Student: This site mixes exposed hydrophobic side chains on helices with polar and acidic neighbors. How can an antibody cover the greasy parts without stranding a charge or a hydrogen-bonding group? The target is an RxLR effector protein from Phytophthora parasitica.

Target sequence: MFSSSVSKAASKKYLRNSDIYDKMLPDNSKYLETLAVWKTQEYSIGKVERAMKKLDRDSDEITYITNGYKAFLESGNVRLK

Starting antibody Fv: VH: QVQLQQSGPGLVKPSGTLSLTCAVSGASVSDSYIWSWVRQSPGRGLEWIGGIFLGEITSYSPSLKSRVTMSVDQPKNQFSLHLTSVTAADTAVYYCARDEATSHYWGQGTLVTVSS VL: DIQLTQSPSSLSVSVGDRVTITCRASQAVSRYLAWYQQKPGKAPKLLLYAASYLGSGVPSRFSGSGSGTDFTLTISSLQPEDFATYYCQHFNFYPFFGGGTKVEIK

The predicted pose of the binder on its target:
Amino acid sequence: MFSSSVSKAASKKYLRNSDIYDKMLPDNSKYLETLAVWKTQEYSIGKVERAMKKLDRDSDEITYITNGYKAFLESGNVRLK
Amino acid sequence: QVQLQQSGPGLVKPSGTLSLTCAVSGASVSDSYIWSWVRQSPGRGLEWIGGIFLGEITSYSPSLKSRVTMSVDQPKNQFSLHLTSVTAADTAVYYCARDEATSHYWGQGTLVTVSS
Amino acid sequence: DIQLTQSPSSLSVSVGDRVTITCRASQAVSRYLAWYQQKPGKAPKLLLYAASYLGSGVPSRFSGSGSGTDFTLTISSLQPEDFATYYCQHFNFYPFFGGGTKVEIK
């Protein structure tokens, strides 16, 4: 598990890595794991969206991830440590 | 070779609790996969019930969320479904499954009938 | 919620026919949509994942395409073992299944 706090510069560097999205998009388990990490790190949906746009990710991919994260934040149960 | 073997009673009384267990061989329930339950009835087709990830992270169908819990038993390498306050509408074939990108493993299915 | 609408709900076809089944999402989704085959009395079997990639042991006569809201499963030349019900599924935190398409002998 990631620690509970991450600097602004470190979070931008983490989120601006296409490898994250390449691994989570085709794999439902990795998708859910990644959303849980983002919730624990308190990343906003907007921060994720801006990072994916900076990477020129497909609009369908961005919608898939932001809608899923919104649903996860509204109704997912997370117990990290 | 991964196998999912279901167990649990096939008959449940109305207002009771439906309880099913899925025993895993060839893999560990501690692995980074979503361990899911799905049900199927003639009127509703396939319906995802919920999933549990790493024994901690749960996601439940919104229509069932108030009545469903899932758990993992790591020593027995099993995961389980509990659905409370059942009615005839909960009569279905229940499947456990492991969800992953390139292949999905399914249990054999258990017909659970809710009948007085 | 994302709803998946499959069409047609049933097909009456012959061995050797080209079969096309569609799945439409109620809002744009990524290409990460799965297709399942189910025969009576059996668990569903993964056919395709990520819209177009074949699952393990799936014959090449099955293919898939699509992105956004419209997805297609094609069987290029139907075989006797392909008479079954086919489901699309999308995962967006809540897995959703389409209503199914029954492919039956004419």

Tutor: That depends on which side chain meets which patch. Every structure and effect on binding here comes from computation, with no experiment behind it. Numbering runs sequentially along each chain, rather than by an antibody convention.

In the starting model, VH Ile34, Phe53 and Ile57 gather around target Leu32. VL Tyr32 and its neighbors meet target Tyr64, while VL Phe93 lies against target Leu32, Gly68, Ala71 and Phe72.

Student: The first round pairs VL S30D in CDR-L1 with VL Y94N in CDR-L3. What happens?

Tutor: The pair is inferior by the score, so the start stands. VL Ser30 originally touches target Tyr64, and VL Tyr94 contacts target Ala71 and hydrogen-bonds to Ser75. The variant cannot be placed reliably. Repulsion between the new aspartate and target Asp60 and Glu61 is plausible, as is a cost for losing the ring.

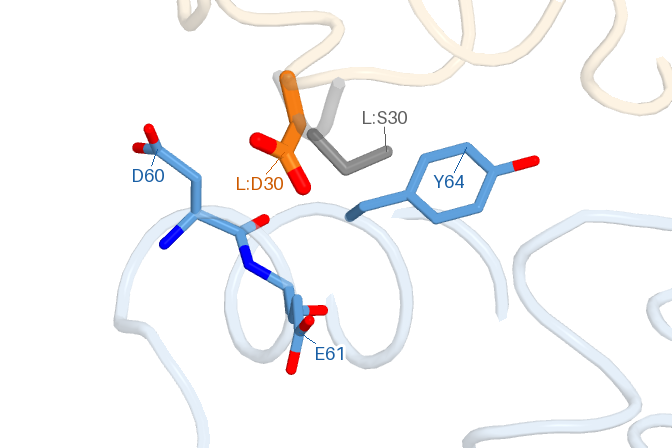
VL S30D near target Asp60, Glu61 and Tyr64, with the old side chain gray, the new one orange and target residues blue. Here and below, any dashes link polar atoms that lie close in one sampled model; the discussion ignores those that don't recur across predictions.

Student: What about VH S32G in CDR-H1 with VL Y32D in CDR-L1?

Tutor: This is computed to be unfavorable and is dropped. VH Ser32 only grazes target Ser29, but VL Tyr32 rests against target Leu25, Pro26 and Tyr64. Again no dependable pose emerges. Burying a carboxylate against those largely nonpolar residues could be costly.

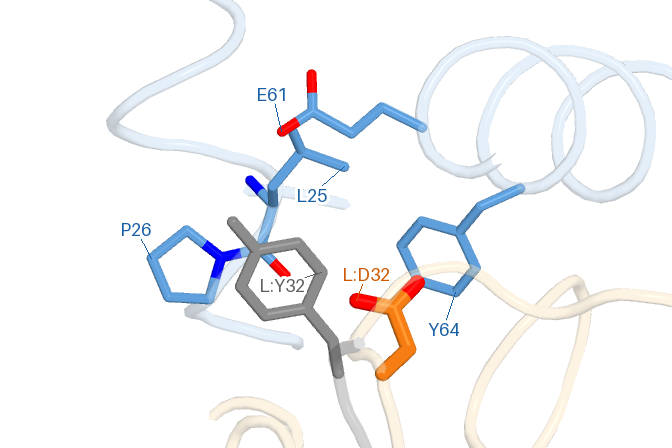
VL Y32D laid onto the earlier design's pose, with target Leu25, Pro26, Glu61 and Tyr64.

Student: And VH Y60I in CDR-H2 with VL H90I in CDR-L3?

Tutor: The modelled interface improves greatly, and both mutations carry forward. VH position 60 has no persistent target contact with either residue, and VL Ile90 only brushes target Tyr64, which the histidine lay against. These contacts do not explain the gain.

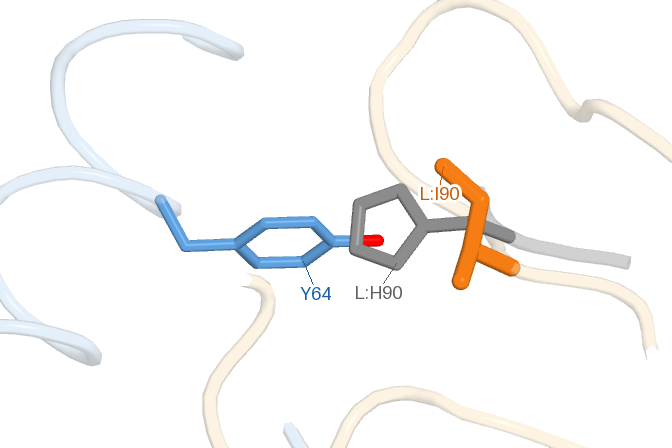
VL H90I beside target Tyr64.

Student: On that design, how does VH S32G fare with VL S52R in CDR-L2?

Tutor: The score is essentially unchanged, and neither is kept. Glycine gives up the backbone hydrogen bond that VH Ser32 now makes with target Ser29, and VL Phe93 loses contact with target Gly68. VL position 52 stays clear of the target, so the arginine finds no steady partner.

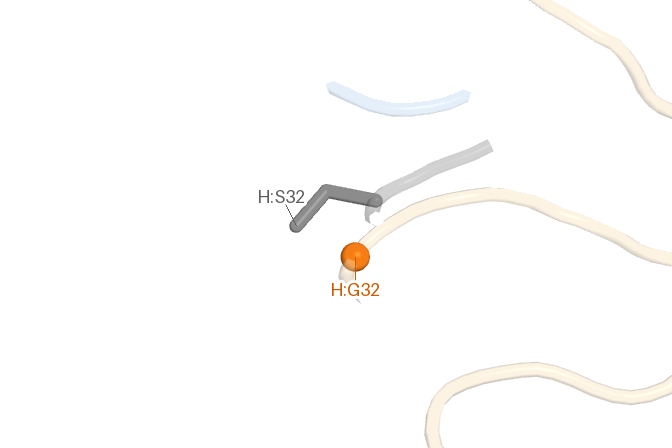
VH S32G, with no target residue close enough to draw.

Student: Next come VH D99N in CDR-H3 and VL N92W in CDR-L3.

Tutor: They are predicted to weaken binding and are discarded. VH position 99 makes only light contact either way. VL Trp92 keeps the asparagine's backbone hydrogen bond to target Tyr64 and extends to Asn67, Gly68 and Ala71. However, VL Phe93 loses target Leu32 and Gly68, and VH Thr58 loses its bond to target Asn77. The bulky indole may gain surface at its neighbors' expense.

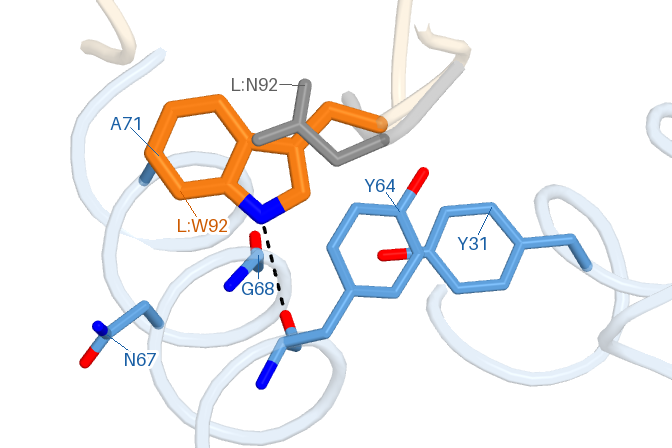
VL N92W with target Tyr31, Tyr64, Asn67, Gly68 and Ala71.

Student: What do VL N92H and F93G do, side by side in CDR-L3?

Tutor: The modelled interface deteriorates sharply, so they are left behind. VL His92 contacts target Asn67 instead of Tyr64. VL Gly93 scarcely reaches the target patch of Leu32, Gly68, Ala71 and Phe72 that phenylalanine covered. The pose shifts, and several VH contacts go too. Removing the ring probably leaves a hydrophobic hollow unfilled, though the histidine may share the blame.

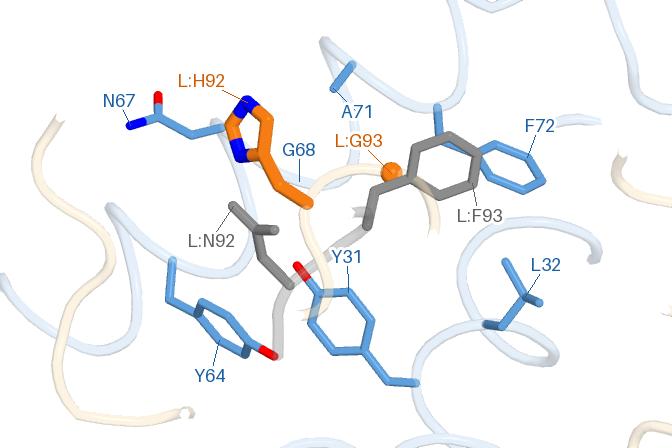
VL F93G and N92H with target Tyr31, Leu32, Tyr64, Asn67, Gly68, Ala71 and Phe72.

Student: How about VH I57K in CDR-H2 with VL Y32F?

Tutor: That is far inferior by the score and is not retained. VH Ile57 skims target Ala36, Phe72 and Asn77, while VL Tyr32 contacts target Leu25, Tyr64 and Ile65. The variant's pose is too uncertain to read. Lysine would bring charge to a mostly nonpolar spot, and phenylalanine lacks tyrosine's hydroxyl; either could matter.

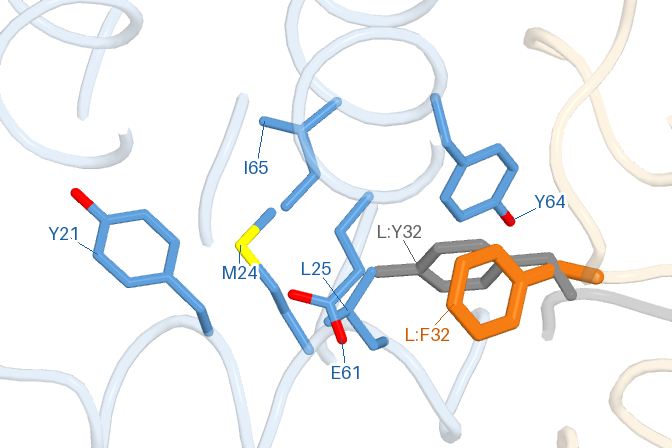
VL Y32F with target Tyr21, Met24, Leu25, Glu61, Tyr64 and Ile65.

Student: And VH I34V in CDR-H1 with VL P95I in CDR-L3?

Tutor: These are computed to be favorable, and both join the best design so far. The shorter VH Val34 stays against target Asn28 and Ser29, but gives up the Leu32 contact and the backbone bond to Ser29. VL Ile95 just reaches target Asn28, where proline had no lasting contact. Replacing proline may let the loop settle differently, but the contacts offer no clear explanation.

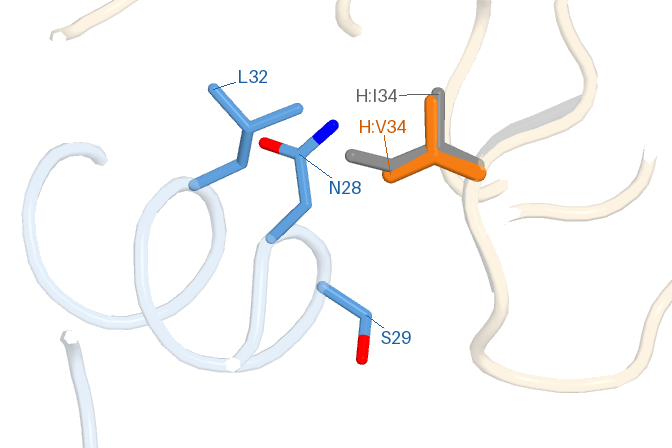
VH I34V with target Asn28, Ser29 and Leu32.

Student: From there, what comes of VH D99L with VL Y94E?

Tutor: Predicted binding weakens, so neither stays. Leucine cannot make VH Asp99's hydrogen bond to target Asn28, and VL Glu94 abandons the tyrosine's contact with target Ala71. VH Glu100 gains a bond to the backbone of target Ser29 but also approaches the like-charged Asp27. Both replacements seem chemically mismatched to their old partners.

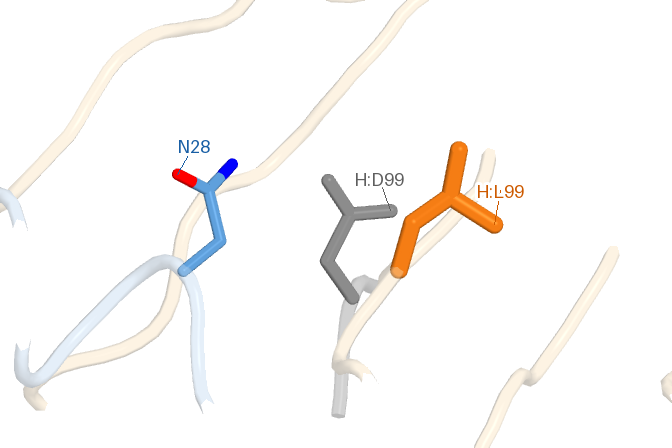
VH D99L beside target Asn28.

Student: What about VH L54I in CDR-H2 with VL Y32L?

Tutor: The pair is computed to be strongly unfavorable and is set aside. VH position 54 loses a marginal contact with target Leu80. VL Leu32 still meets target Leu25 and Tyr64, but cannot supply the hydrogen bond that tyrosine makes to Glu61 in the best design so far. VH Ala101 and VL Tyr49 also lose target Pro26. Hydrophobic contact alone may be insufficient at VL position 32.

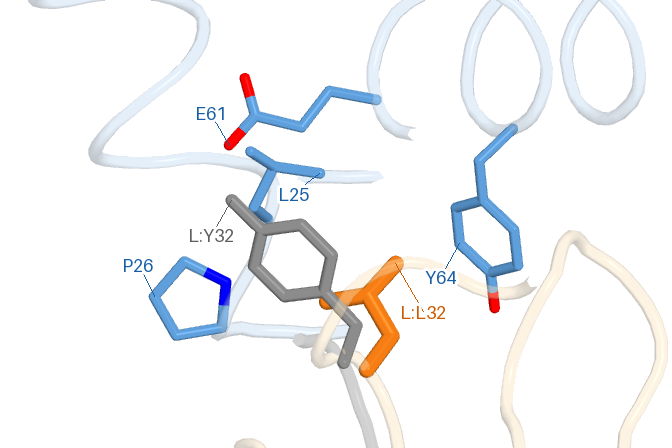
VL Y32L with target Leu25, Pro26, Glu61 and Tyr64.

Student: Suppose VH takes Y33W in CDR-H1 and I57F in CDR-H2.

Tutor: The modelled interface holds about level, and the best design so far stays. VH Trp33 presses closer to target Ser29, and VH Phe57 meets target Ala36, Phe72 and Asn77 in place of Leu80. Meanwhile VH Phe53 trades target Ser29 and Glu33 for Phe72. The larger rings appear to redistribute contact without net benefit.

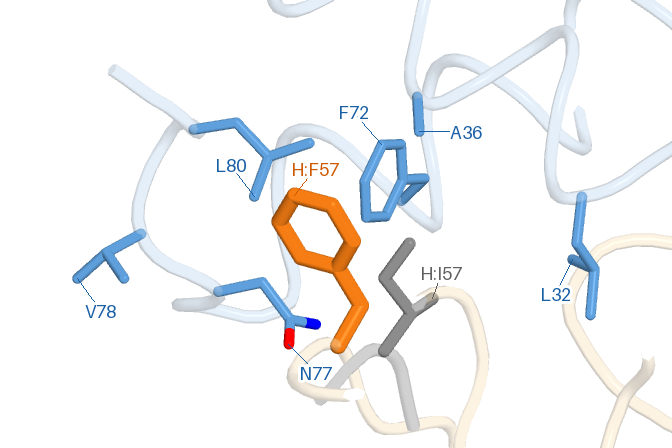
VH I57F with target Leu32, Ala36, Phe72, Asn77, Val78 and Leu80.

Student: And VL V29T with VL S30V, both in CDR-L1?

Tutor: The modelled interface deteriorates, and they are dropped. VL Val30 adds target Tyr64 to the serine's contacts with Asp60 and Glu61, but VL Thr29 only grazes the Tyr64 ring that valine leaned on. VL Tyr32 loses that ring too. The swap may put polarity by the aromatic surface and grease by the acids, suiting neither.

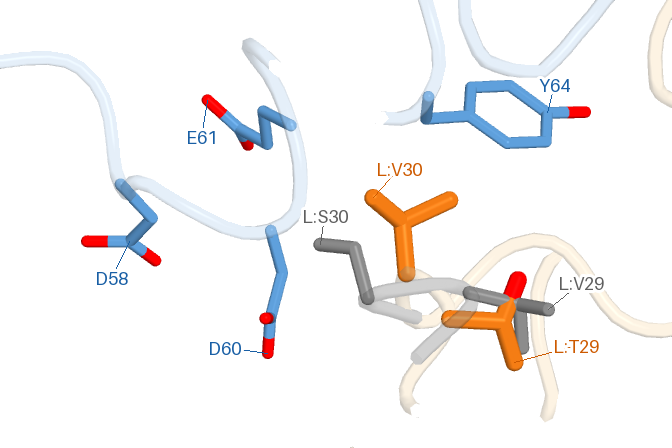
VL S30V and V29T with target Asp58, Asp60, Glu61 and Tyr64.

Student: How do VH F53D in CDR-H2 and VL V29F fare?

Tutor: They are inferior by the score and go no further. VL Phe29 contacts target Tyr64, as valine did. VH Phe53 covered target Ser29, Leu32 and Glu33; aspartate hydrogen-bonds to Ser29 but leaves Leu32 and sits close to the negative Glu33. Repulsion and lost hydrophobic cover probably outweigh the new hydrogen bonds.

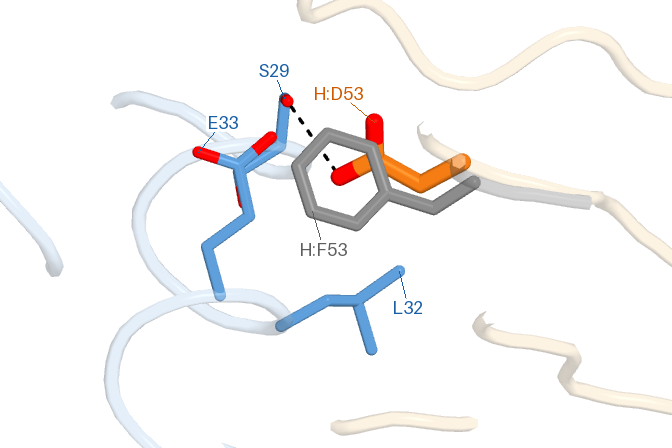
VH F53D with target Ser29, Leu32 and Glu33.

Student: What happens with VL Y32I and VL F93Y?

Tutor: They are predicted to weaken binding greatly, and neither is kept. VL Tyr93 retains the phenylalanine's packing and hydrogen-bonds to target Ser75 and Asn77, though the backbone bond to Tyr31 goes. VL Ile32, like leucine, keeps target Leu25 and Tyr64 but loses the Glu61 bond. That parallel casts suspicion on the isoleucine without isolating it.

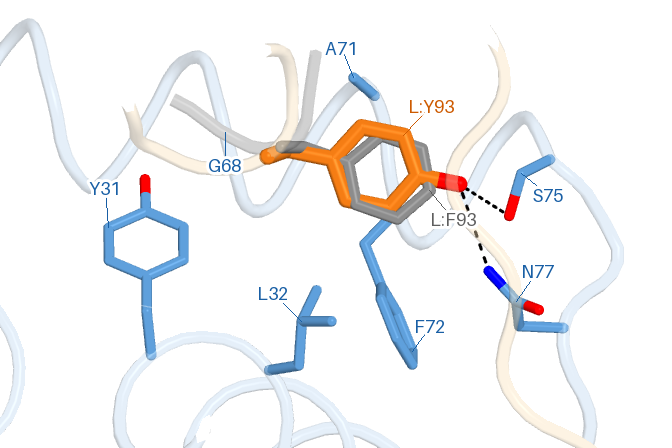
VL F93Y with target Tyr31, Leu32, Gly68, Ala71, Phe72, Ser75 and Asn77.

Student: And VL Y32S with VL I90H, which restores the original histidine?

Tutor: This pair is superior by the score, and both carry forward. VL Ser32 gives up the Glu61 bond but hydrogen-bonds to the backbone of target Leu25 and still contacts Tyr64. VL His90 hydrogen-bonds to target Tyr64, which isoleucine only brushed. So neither the ring at VL position 32 nor its Glu61 bond is indispensable. An uncharged hydrogen-bonding group may be what counts there, although the histidine could account for the gain.

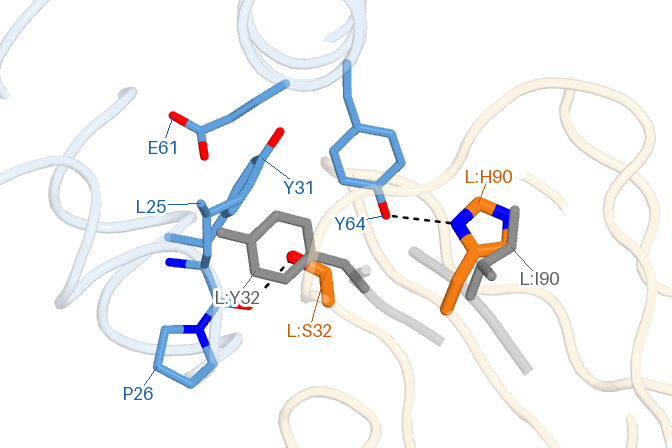
VL Y32S and I90H with target Leu25, Pro26, Tyr31, Glu61 and Tyr64.

Student: Which design is best overall?

Tutor: That last one, which is far superior to the start by the score and has a confidently predicted interface. It carries VH I34V and Y60I, and VL Y32S and P95I.

Final sequence: VH: QVQLQQSGPGLVKPSGTLSLTCAVSGASVSDSYVWSWVRQSPGRGLEWIGGIFLGEITSISPSLKSRVTMSVDQPKNQFSLHLTSVTAADTAVYYCARDEATSHYWGQGTLVTVSS VL: DIQLTQSPSSLSVSVGDRVTITCRASQAVSRSLAWYQQKPGKAPKLLLYAASYLGSGVPSRFSGSGSGTDFTLTISSLQPEDFATYYCQHFNFYIFFGGGTKVEIK

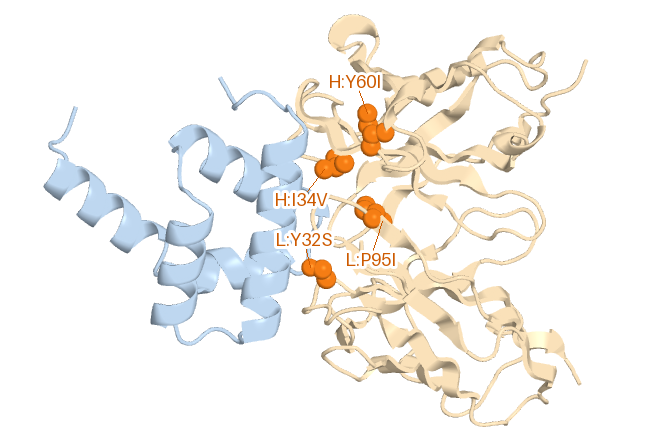
The final complex, with the target pale blue, the binder pale orange and side chains that differ from the start as orange spheres.

Student: So what does this target want from a binder?

Tutor: Mutations came in pairs, so preferences at single positions are inferences. The predictions favor hydrophobic cover around target Leu32 and Phe72, from an aromatic ring at VL 93 and from VH Val34, Phe53 and Ile57. They favor surrounding target Tyr64 with VL Val29, Ser30, His90 and Asn92, while VL Phe91 spans target Leu25 to Tyr31 and VL Tyr94 rests on Ala71.

Polar partners need matching too: a hydroxyl side chain at VL 32, aspartate at VH 99 for target Asn28, and VH Thr58's backbone bond to target Asn77.

The predictions argue against acids near target Glu33, Asp60 and Glu61, lysine at VH 57, charged or purely hydrophobic residues at VL 32, a bulky ring at VL 92, and stripping the ring from VL 93.